Q: The target is a GRAM domain-containing protein from Elasmobranchii, and the site mixes two kinds of surface. Greasy side chains (F14, L15, M16, F17, L45, L119, I123) lie beside polar and charged ones (Q12, D19, N110, E115, R122). How does a 70-residue helical minibinder cover the grease without stranding the polar groups? These are the two chains.

Target: MAINRPGEPGNQSFLMFCDYVKLSFVDRNVTLEAFKGSRKGTVYLMPHQVVFLSKDLKKALRSFTMPFSLIKDCKIKRPKLRPGYIKGQIEAEPNGGWIGSTTFKLTFHNGGANEFGQLMLRIQAEEMKKHDLVTPDQVQNRDSGSQHGH

Starting binder: DEERARELYEAIRSGRALEALSREDPETARRLLRAAHRIAVEEGIITEEQAEQAAEFYMRHLRDWVRENQ

Predicted structure:
């Protein structure tokens, strides 16, 4: 993951976007100023990553880049009386402007966590499969966990 | 009509586009998607090239979305 990468999203191909999204970090141990508080902005689903662009010009975090290969345990949550959100753990990439891992939370204030999240997880799974071309099919029938549900 | 395109644009912005499109035939869905993404271009959120790519993404996934979310 990288913070404040210049030129995001630039000319990059993207697949969909959602507005009215809030980015926050839920780790108690994170002291980086860029991760403090929350900020509103737009999230973009791209072929290889997710990018959040802050609309809050006064916050230190202007952009947050989440390559699919670095996202773990990503889940869609839909509480009854609160906006839905996507929560995941992400590791810093080399020279990404920080070190370690954090838990990010993308809160969808106008609805949409389900649609964006399901497509995000599908595209992530497709991207990871391309990198595993020689890996035998996992025939465990322990599917992606999208079964049943929702 | 422009009213429907504006409604779909708002659905895109709030992540509700596939549900809204599930009620349309494919030709109408494509037409509405192009019109809605043109609004995003006019607002400066995306470029013309990005608008075409995003509209095609929705069309590719609409059928599977409906099947999986019925």
């Amino acid at each position: 993951m990288a913070i404040n990468r210049p030129g995001e999203p630039g000319n990059q191909s993207f697949l969909m976007f959602c507005d009215y999204v809030k980015l926050s970090f839920v780790d108690r141990n994170v002291t980086l100023e860029a991760f403090k508080g929350s900020r509103k902005g737009t999230v973009y689903l791209m072929p290889h990553q997710v990018v959040f662009l802050s609309k809050d010009l006064k916050k230190a975090l202007r952009s947050f880049t989440m390559p699919f290969s670095l996202i773990k345990d990503c889940k869609i949550k839909r509480p009854k009386l609160r906006p839905g959100y996507i929560k995941g753990q992400i590791e810093a990439e080399p020279n990404g402007g920080w070190i370690g891992s954090t838990t990010f939370k993308l809160t969808f204030h106008n609805g949409g966590a389900n649609e964006f999240g399901q497509l995000m997880l599908r595209i992530q799974a497709e991207e990871m499969k391309k990198h595993d071309l020689v890996t035998p099919d996992q025939v465990q029938n322990r599917d992606s966990g999208s079964q049943h549900g929702h | 009509d422009e009213e429907r395109a504006r409604e779909l644009y708002e659905a895109i912005r709030s992540g509700r586009a596939l549900e809204a499109l599930s009620r349309e035939d494919p030709e109408t869905a494509r037409r509405l998607l192009r019109a809605a993404h043109r609004i995003a271009v006019e607002e400066g959120i995306i470029t013309e090239e990005q608008a075409e790519q995003a509209a095609e993404f929705y069309m590719r996934h609409l059928r599977d979305w409906v099947r999986e979310n019925q």

A: Whether anything here binds is a computed prediction, as are the structures; nobody has measured it. The starting binder addresses both surfaces. On its last helix, F57 fills a pocket formed by the target's L15, M16, L45, L119 and I123, and E68 forms a salt bridge with the target's R122. On its first helix, I12 covers the target's F17, while R13 pairs with the target's D19. That binder is the first template.

Q: Take S14G/Q50Y. S14 ends the first helix, against the target's N110 and G112; Q50 is on the last helix, near the target's Q12 and F14. What do the swaps do?

A: Predicted binding is stronger, so this variant becomes the template. G14 keeps the backbone pairing with the target's G112 but gives up S14's contact with N110. Q50's side chain had hydrogen-bonded to the backbone of the target's Q12; Y50 instead lies against Q12, S13 and F14. An aromatic ring probably suits F14 better than an amide does, though the two swaps can't be separated.

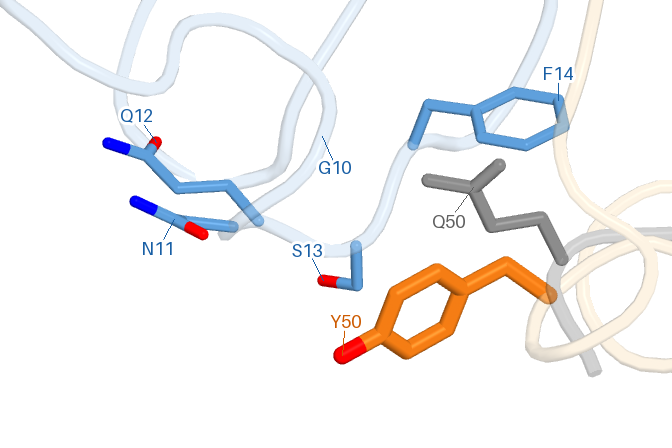
Q50Y beside the target's Q12, S13 and F14, with the old side chain in gray, the new one in orange and the target in blue. Here and below, any dashes link polar atoms that lie close in one sampled model; the description keeps to bonds found in a majority of the models.

Q: Next, I12Q/A17L. I12 faces the target's F17 from the first helix, and A17 starts the second helix, near the target's E115.

A: This variant is far less likely to bind, by the model, and the template stands. Both direct contacts survive: Q12 still touches the target's F17, and L17's backbone still hydrogen-bonds to E115. Elsewhere, the binder's A40 loses F17 and its Y50 loses the target's Q12. Polar glutamine is likely a poorer partner than isoleucine for a phenylalanine, but A17L may share the blame.

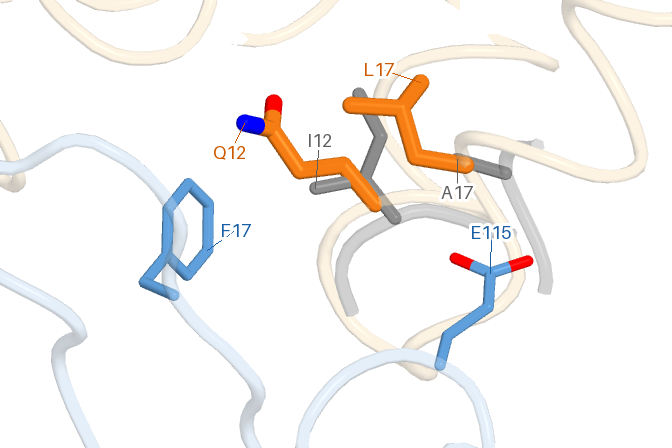
I12Q and A17L, drawn with the target's F17 and E115.

Q: What about A40L/Y50A? A40, on the third helix, touches the target's F17; Y50 is the tyrosine brought in earlier.

A: Predicted affinity is higher, and the template now carries L40 and A50 along with G14. L40 still covers F17, probably with more greasy surface than alanine offered. A50 keeps only the target's S13, where Y50 had also met Q12 and F14. Meanwhile the binder's loop settles in: the backbones of G44 and T47 hydrogen-bond to the target's Q12, and I45 reaches F14. R13 loses its contacts with the target's Y20. How much each swap contributes is unknown.

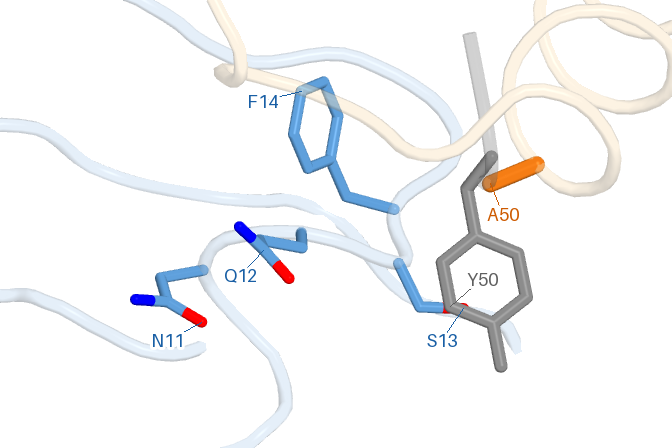
Y50A beside the target's Q12, S13 and F14.

Q: Then L18K/T47S. L18 is on the second helix, against the target's E115 and L119; T47 is in the loop that pairs with the target's Q12.

A: The model rates this variant far less likely to bind, so it is dropped. It finds no reliable placement for the changed binder, which leaves no new contacts to compare. In the template, L18 rests on L119 and E115 while its backbone hydrogen-bonds to E115. A charged lysine is probably a poor replacement beside greasy L119, even with an acid nearby.

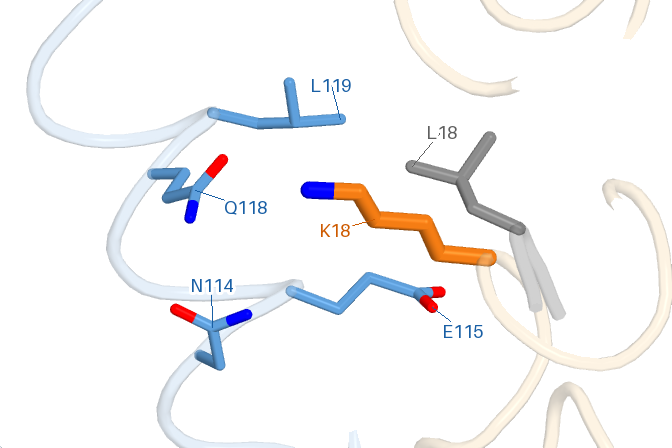
L18K laid onto the earlier design's pose, near the target's E115 and L119.

Q: Try Q53L/D64E, both on the last helix. Q53 only grazes the target's L15, while D64 forms a salt bridge with the target's R122.

A: Predicted binding is far weaker, and the template is kept. L53 now rests on the target's S13, a polar partner that probably gains little from leucine. E64 keeps its negative charge and still touches R122, but no salt bridge is modelled. The loop suffers too: G44 and T47 lose their backbone bonds to the target's Q12, and I45 loses F14.

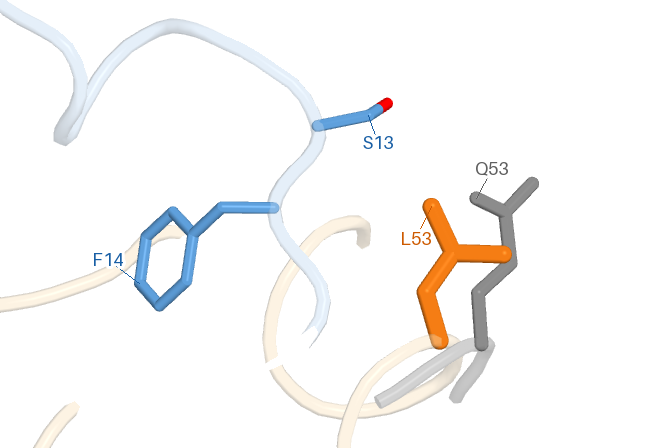
Q53L near the target's S13 and F14.

Q: Now G14N/A17L, which puts larger side chains at the end of the first helix and the start of the second.

A: By the model, this variant is far less likely to bind, and the template doesn't change. N14 even gains a hydrogen bond to the target's N110, and L17's backbone keeps its bond to E115. The losses lie elsewhere: the loop's bonds to the target's Q12, and F57's contact with M16. Added bulk may fit poorly here, but the contacts don't show which swap matters.

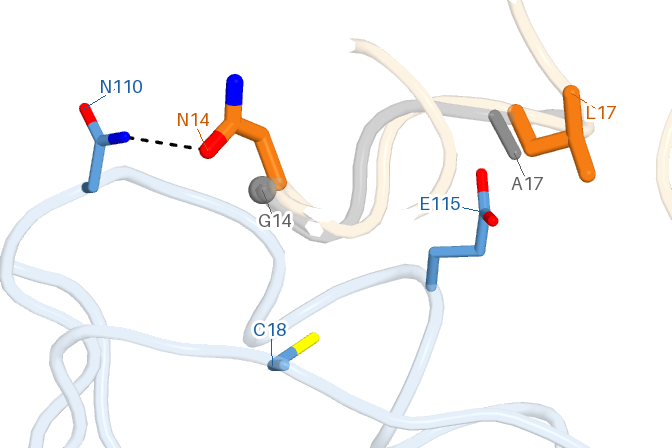
G14N and A17L, with the target's C18, N110 and E115.

Q: L18Q/G44S returns to the second helix and also alters the loop glycine whose backbone bonds to the target's Q12.

A: Predicted affinity is far lower, and L18 and G44 stay in the template. The variant has no dependable modelled pose, so its contacts can't explain the drop. Glutamine is uncharged, yet it is still polar where leucine had covered the target's L119, and that mismatch is a plausible cause. G44S can't be ruled out.

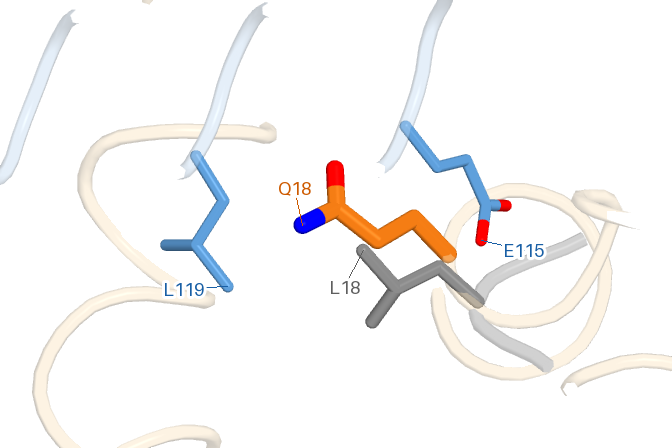
L18Q beside the target's E115 and L119.

Q: What happens with F57M/E68R? F57 sits in the greasy pocket, and E68 forms a salt bridge with the target's R122.

A: Binding is predicted to be far weaker, so neither swap is adopted. Once more the model can't place the variant with confidence. Arginine at 68 would set a positive charge near R122, replacing attraction with likely repulsion. Methionine is greasy but lacks phenylalanine's ring, and its share of the loss is unresolved.

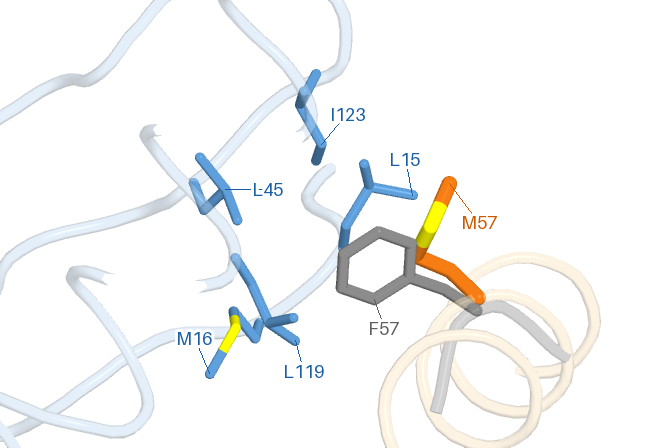
F57M laid onto the earlier design's pose, among the target's L15, M16, L45, L119 and I123.

Q: G15E/L18F is next. G15 is in the turn between the first two helices, lightly touching the target's C18, G112 and E115.

A: The variant is much less likely to bind, by the model, and is set aside. No trustworthy pose emerges. Glutamate at 15 would bring a negative charge close to the target's E115, a likely source of repulsion. F18 is greasy, as L18 is, but larger; whether it would be tolerated alone can't be told from this pair.

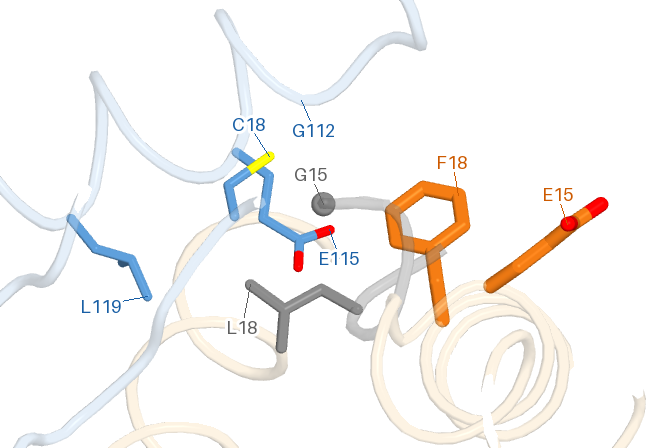
G15E and L18F laid onto the earlier design's pose, near the target's C18, G112, E115 and L119.

Q: And F57I/W65N? W65, farther along the last helix, now just brushes the target's N114, E115 and Q118.

A: Predicted affinity falls a long way, and the template is unchanged. The model has no firm placement for this variant either. Isoleucine is greasy but smaller than phenylalanine and not aromatic, so it probably fills the pocket around L15, L119 and I123 less well. W65 makes only light contact in the template, though its replacement could still contribute.

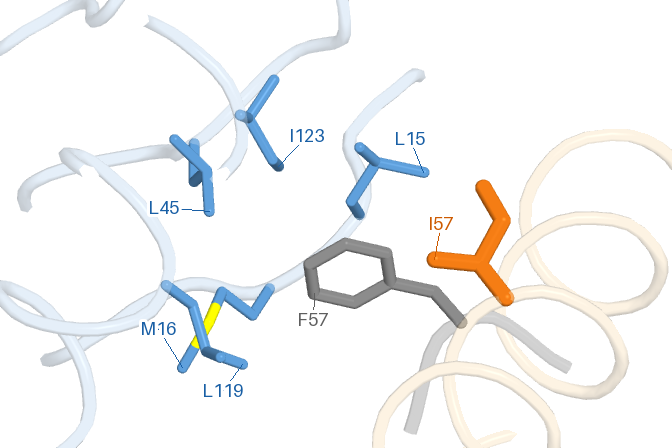
F57I laid onto the earlier design's pose, with the target's L15, M16, L45, L119 and I123.

Q: T47S/D64E pairs two swaps seen before, each with a different partner. How do they do together?

A: Predicted binding is about the same, so the template is retained. S47 has no steady contact with the target, whereas T47 had touched Q12 and paired with its backbone. E64 still lies against the target's R122, without the modelled salt bridge, and Y58 loses M16. Since this pair is tolerated, suspicion in the earlier variants shifts toward L18K and Q53L, without proving either guilty.

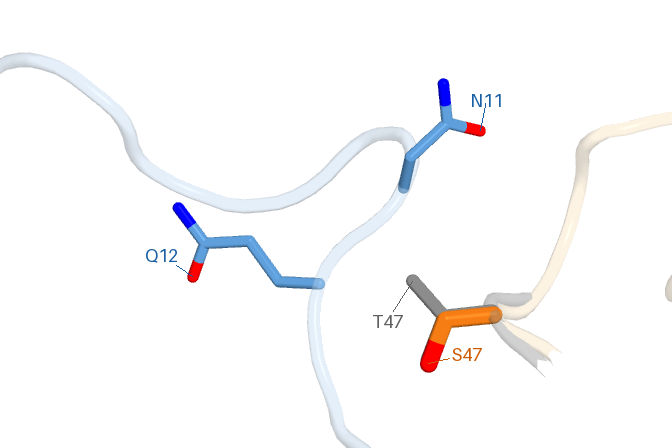
T47S near the target's N11 and Q12.

Q: Consider R16M/A54I. R16's side chain, on the second helix, hydrogen-bonds to the backbone of the target's N110; A54, on the last helix, touches the target's L15.

A: This one is far less likely to bind, by the model, and isn't carried forward. M16 can't replace arginine's hydrogen bond and rests on the target's G111 instead. I54 moves from L15 to F14, the whole pose shifts, and the loop loses its hold on the target's Q12. The extra bulk of isoleucine may force that shift, but R16M is an equally open suspect.

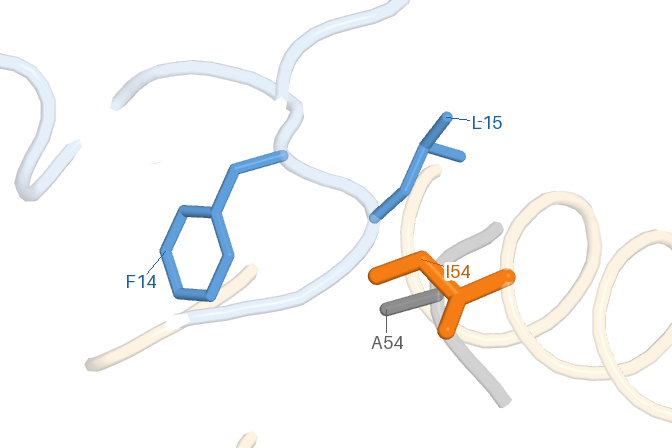
A54I with the target's F14 and L15.

Q: Q53Y/E68W puts an aromatic side chain at each of two last-helix positions.

A: Predicted binding is far weaker, leaving Q53 and E68 in place. The modelled pose is too uncertain to compare contacts. Tryptophan has no negative charge to offer the target's R122, so losing E68's salt bridge is a reasonable partial explanation. Y53 is much larger than its neighbors' light contact with L15 would seem to require, but its effect is not isolated.

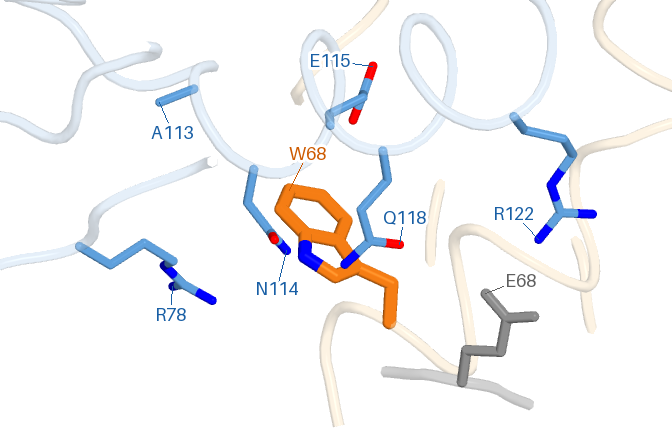
E68W laid onto the earlier design's pose, near the target's E115, Q118 and R122.

Q: What of I46Y/N69T? I46 is in the loop, on the target's F14; N69, near the binder's end, hydrogen-bonds to the target's N114 and Q118.

A: The model sees roughly equal binding, so the template holds. Y46 keeps F14, adds F17, and its side chain hydrogen-bonds to F14's backbone. Against that, T69 has no steady contact with the target, T47 loses its pairing with Q12, and A54 loses L15. Gains and losses may simply offset each other.

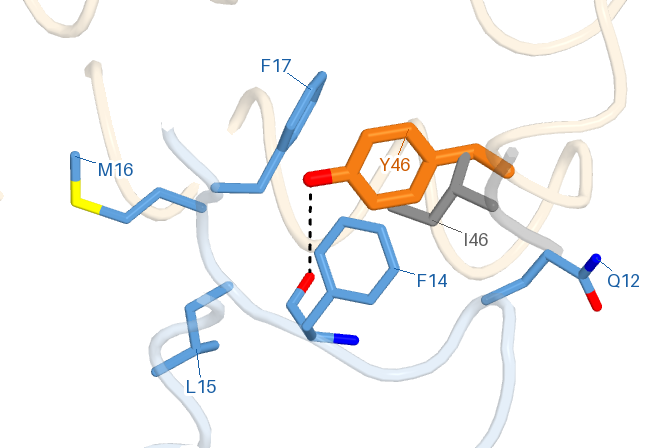
I46Y among the target's Q12, F14 and F17.

Q: I46M/E68S tests the same loop position with another greasy side chain, and removes the charge at 68.

A: Predicted affinity is lower, a plain drop rather than a collapse, and the template stays. M46 still covers the target's F14, but S68 makes no steady contact where E68 had bridged to R122. Losing that charge pair is the likeliest cost. The loop's backbone bonds to the target's Q12 also disappear, although Q53 gains a hydrogen bond to S13.

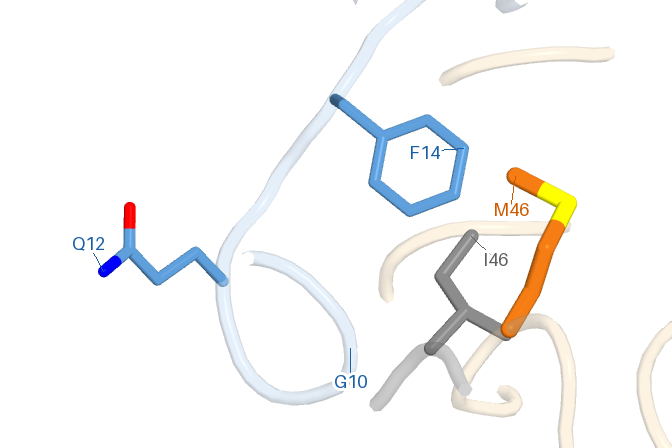
I46M with the target's Q12 and F14.

Q: Then I46A/F57L, which trims the loop contact and changes the pocket residue again.

A: The variant is much less likely to bind, by the model, and is not adopted. A46 only skims the target's Q12 and F14. L57 keeps L15, L119 and I123 but loses M16 and L45, probably because leucine is smaller than phenylalanine. New contacts by R16, Y58 and D64 don't make up for this, and I12 loses F17.

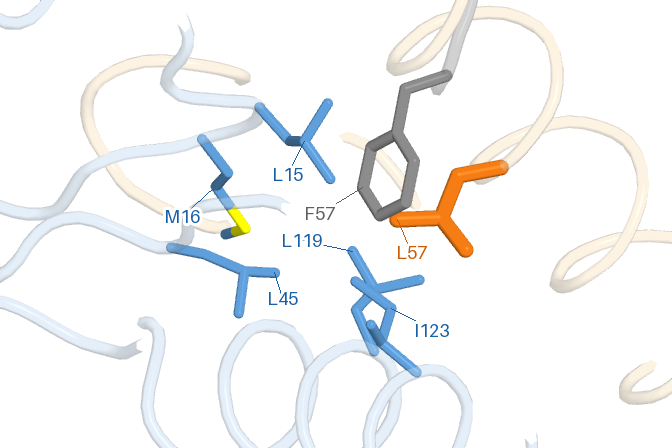
F57L in the pocket of the target's L15, M16, L45, L119 and I123.

Q: A17R/I46L: a long, charged side chain by the target's E115, and a subtle greasy change in the loop.

A: Predicted binding is far weaker, so the template keeps A17 and I46. Arginine's charge is opposite to E115's, yet that doesn't rescue the variant, and no reliable pose shows why. Size is one possible problem at 17. I46L looks the milder swap, but it was not tried alone.

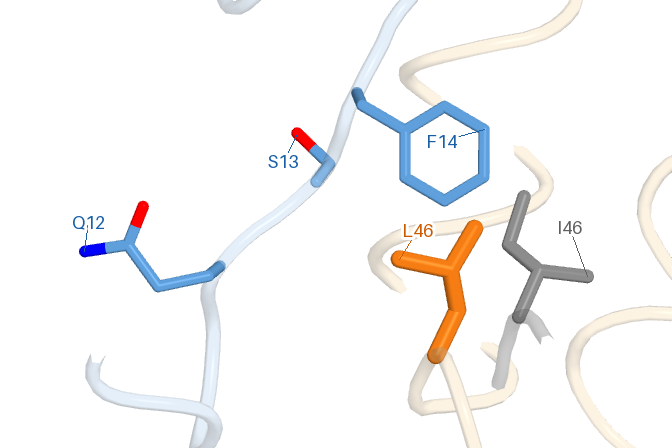
I46L beside the target's Q12, S13 and F14.

Q: Next, A17Y/T47F, with a large aromatic side chain at both places.

A: Predicted affinity is far lower, and the template remains as it was. The model again offers no settled pose. In the template, A17 contributes through its backbone bond to E115, which needs no large side chain, so tyrosine's bulk may be a burden. F47 may be one too, beside the polar Q12 of the target.

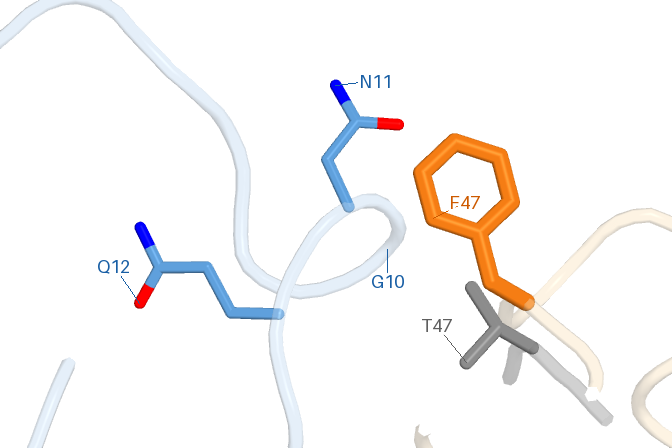
T47F near the target's G10, N11 and Q12.

Q: And I12M/A17K, which keeps position 12 greasy but places a lysine near the target's E115?

A: It is far less likely to bind, by the model, and the template is kept. With no confident placement, the contacts can't account for the result. M12 is still greasy, and K17 has a charge that should suit E115, so simple matching of polarity and charge doesn't explain the drop. The larger side chain at 17 is a suspect, not a proven cause.

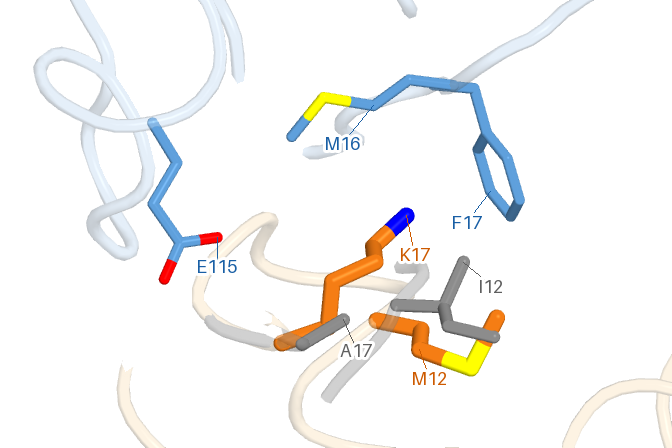
I12M and A17K, with the target's M16, F17 and E115.

Q: Which design is the best overall, and what does this target want from a binder?

A: The best is the template reached with A40L/Y50A. Relative to the starting binder it carries S14G/A40L/Q50A, and it is far more likely to bind, by the model.

Final binder: DEERARELYEAIRGGRALEALSREDPETARRLLRAAHRILVEEGIITEEAAEQAAEFYMRHLRDWVRENQ

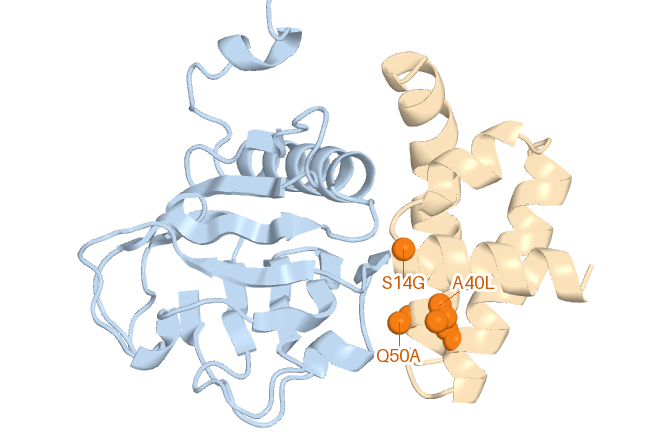
The whole final complex, with the target in pale blue, the binder in pale orange and the side chains changed from the start as orange spheres.

The predictions favor a greasy core with charges at its edge. Position 57 wants phenylalanine: methionine, isoleucine and leucine all came in far weaker variants, each with a partner swap. L18 suits the target's L119; lysine, glutamine and phenylalanine all fared badly there, again never alone. I12 and L40 cover F17.

At the edge, E68 should stay acidic to face R122, since arginine, tryptophan and serine all accompanied losses. Position 64 tolerates aspartate or glutamate. R13 pairs with D19, and R16's side chain bonds to N110's backbone.

Small residues matter where the chain runs close. A17 is best left alone: leucine, arginine, tyrosine and lysine all appeared in far weaker variants, though always in company. G14, G15 and G44 are also safer kept, on thinner evidence. In the loop, I46 should stay greasy or aromatic to meet F14, and T47 can become serine at little predicted cost when paired with D64E. What to avoid is bulk at 17, polar side chains facing L119 or F17, and positive charge facing R122.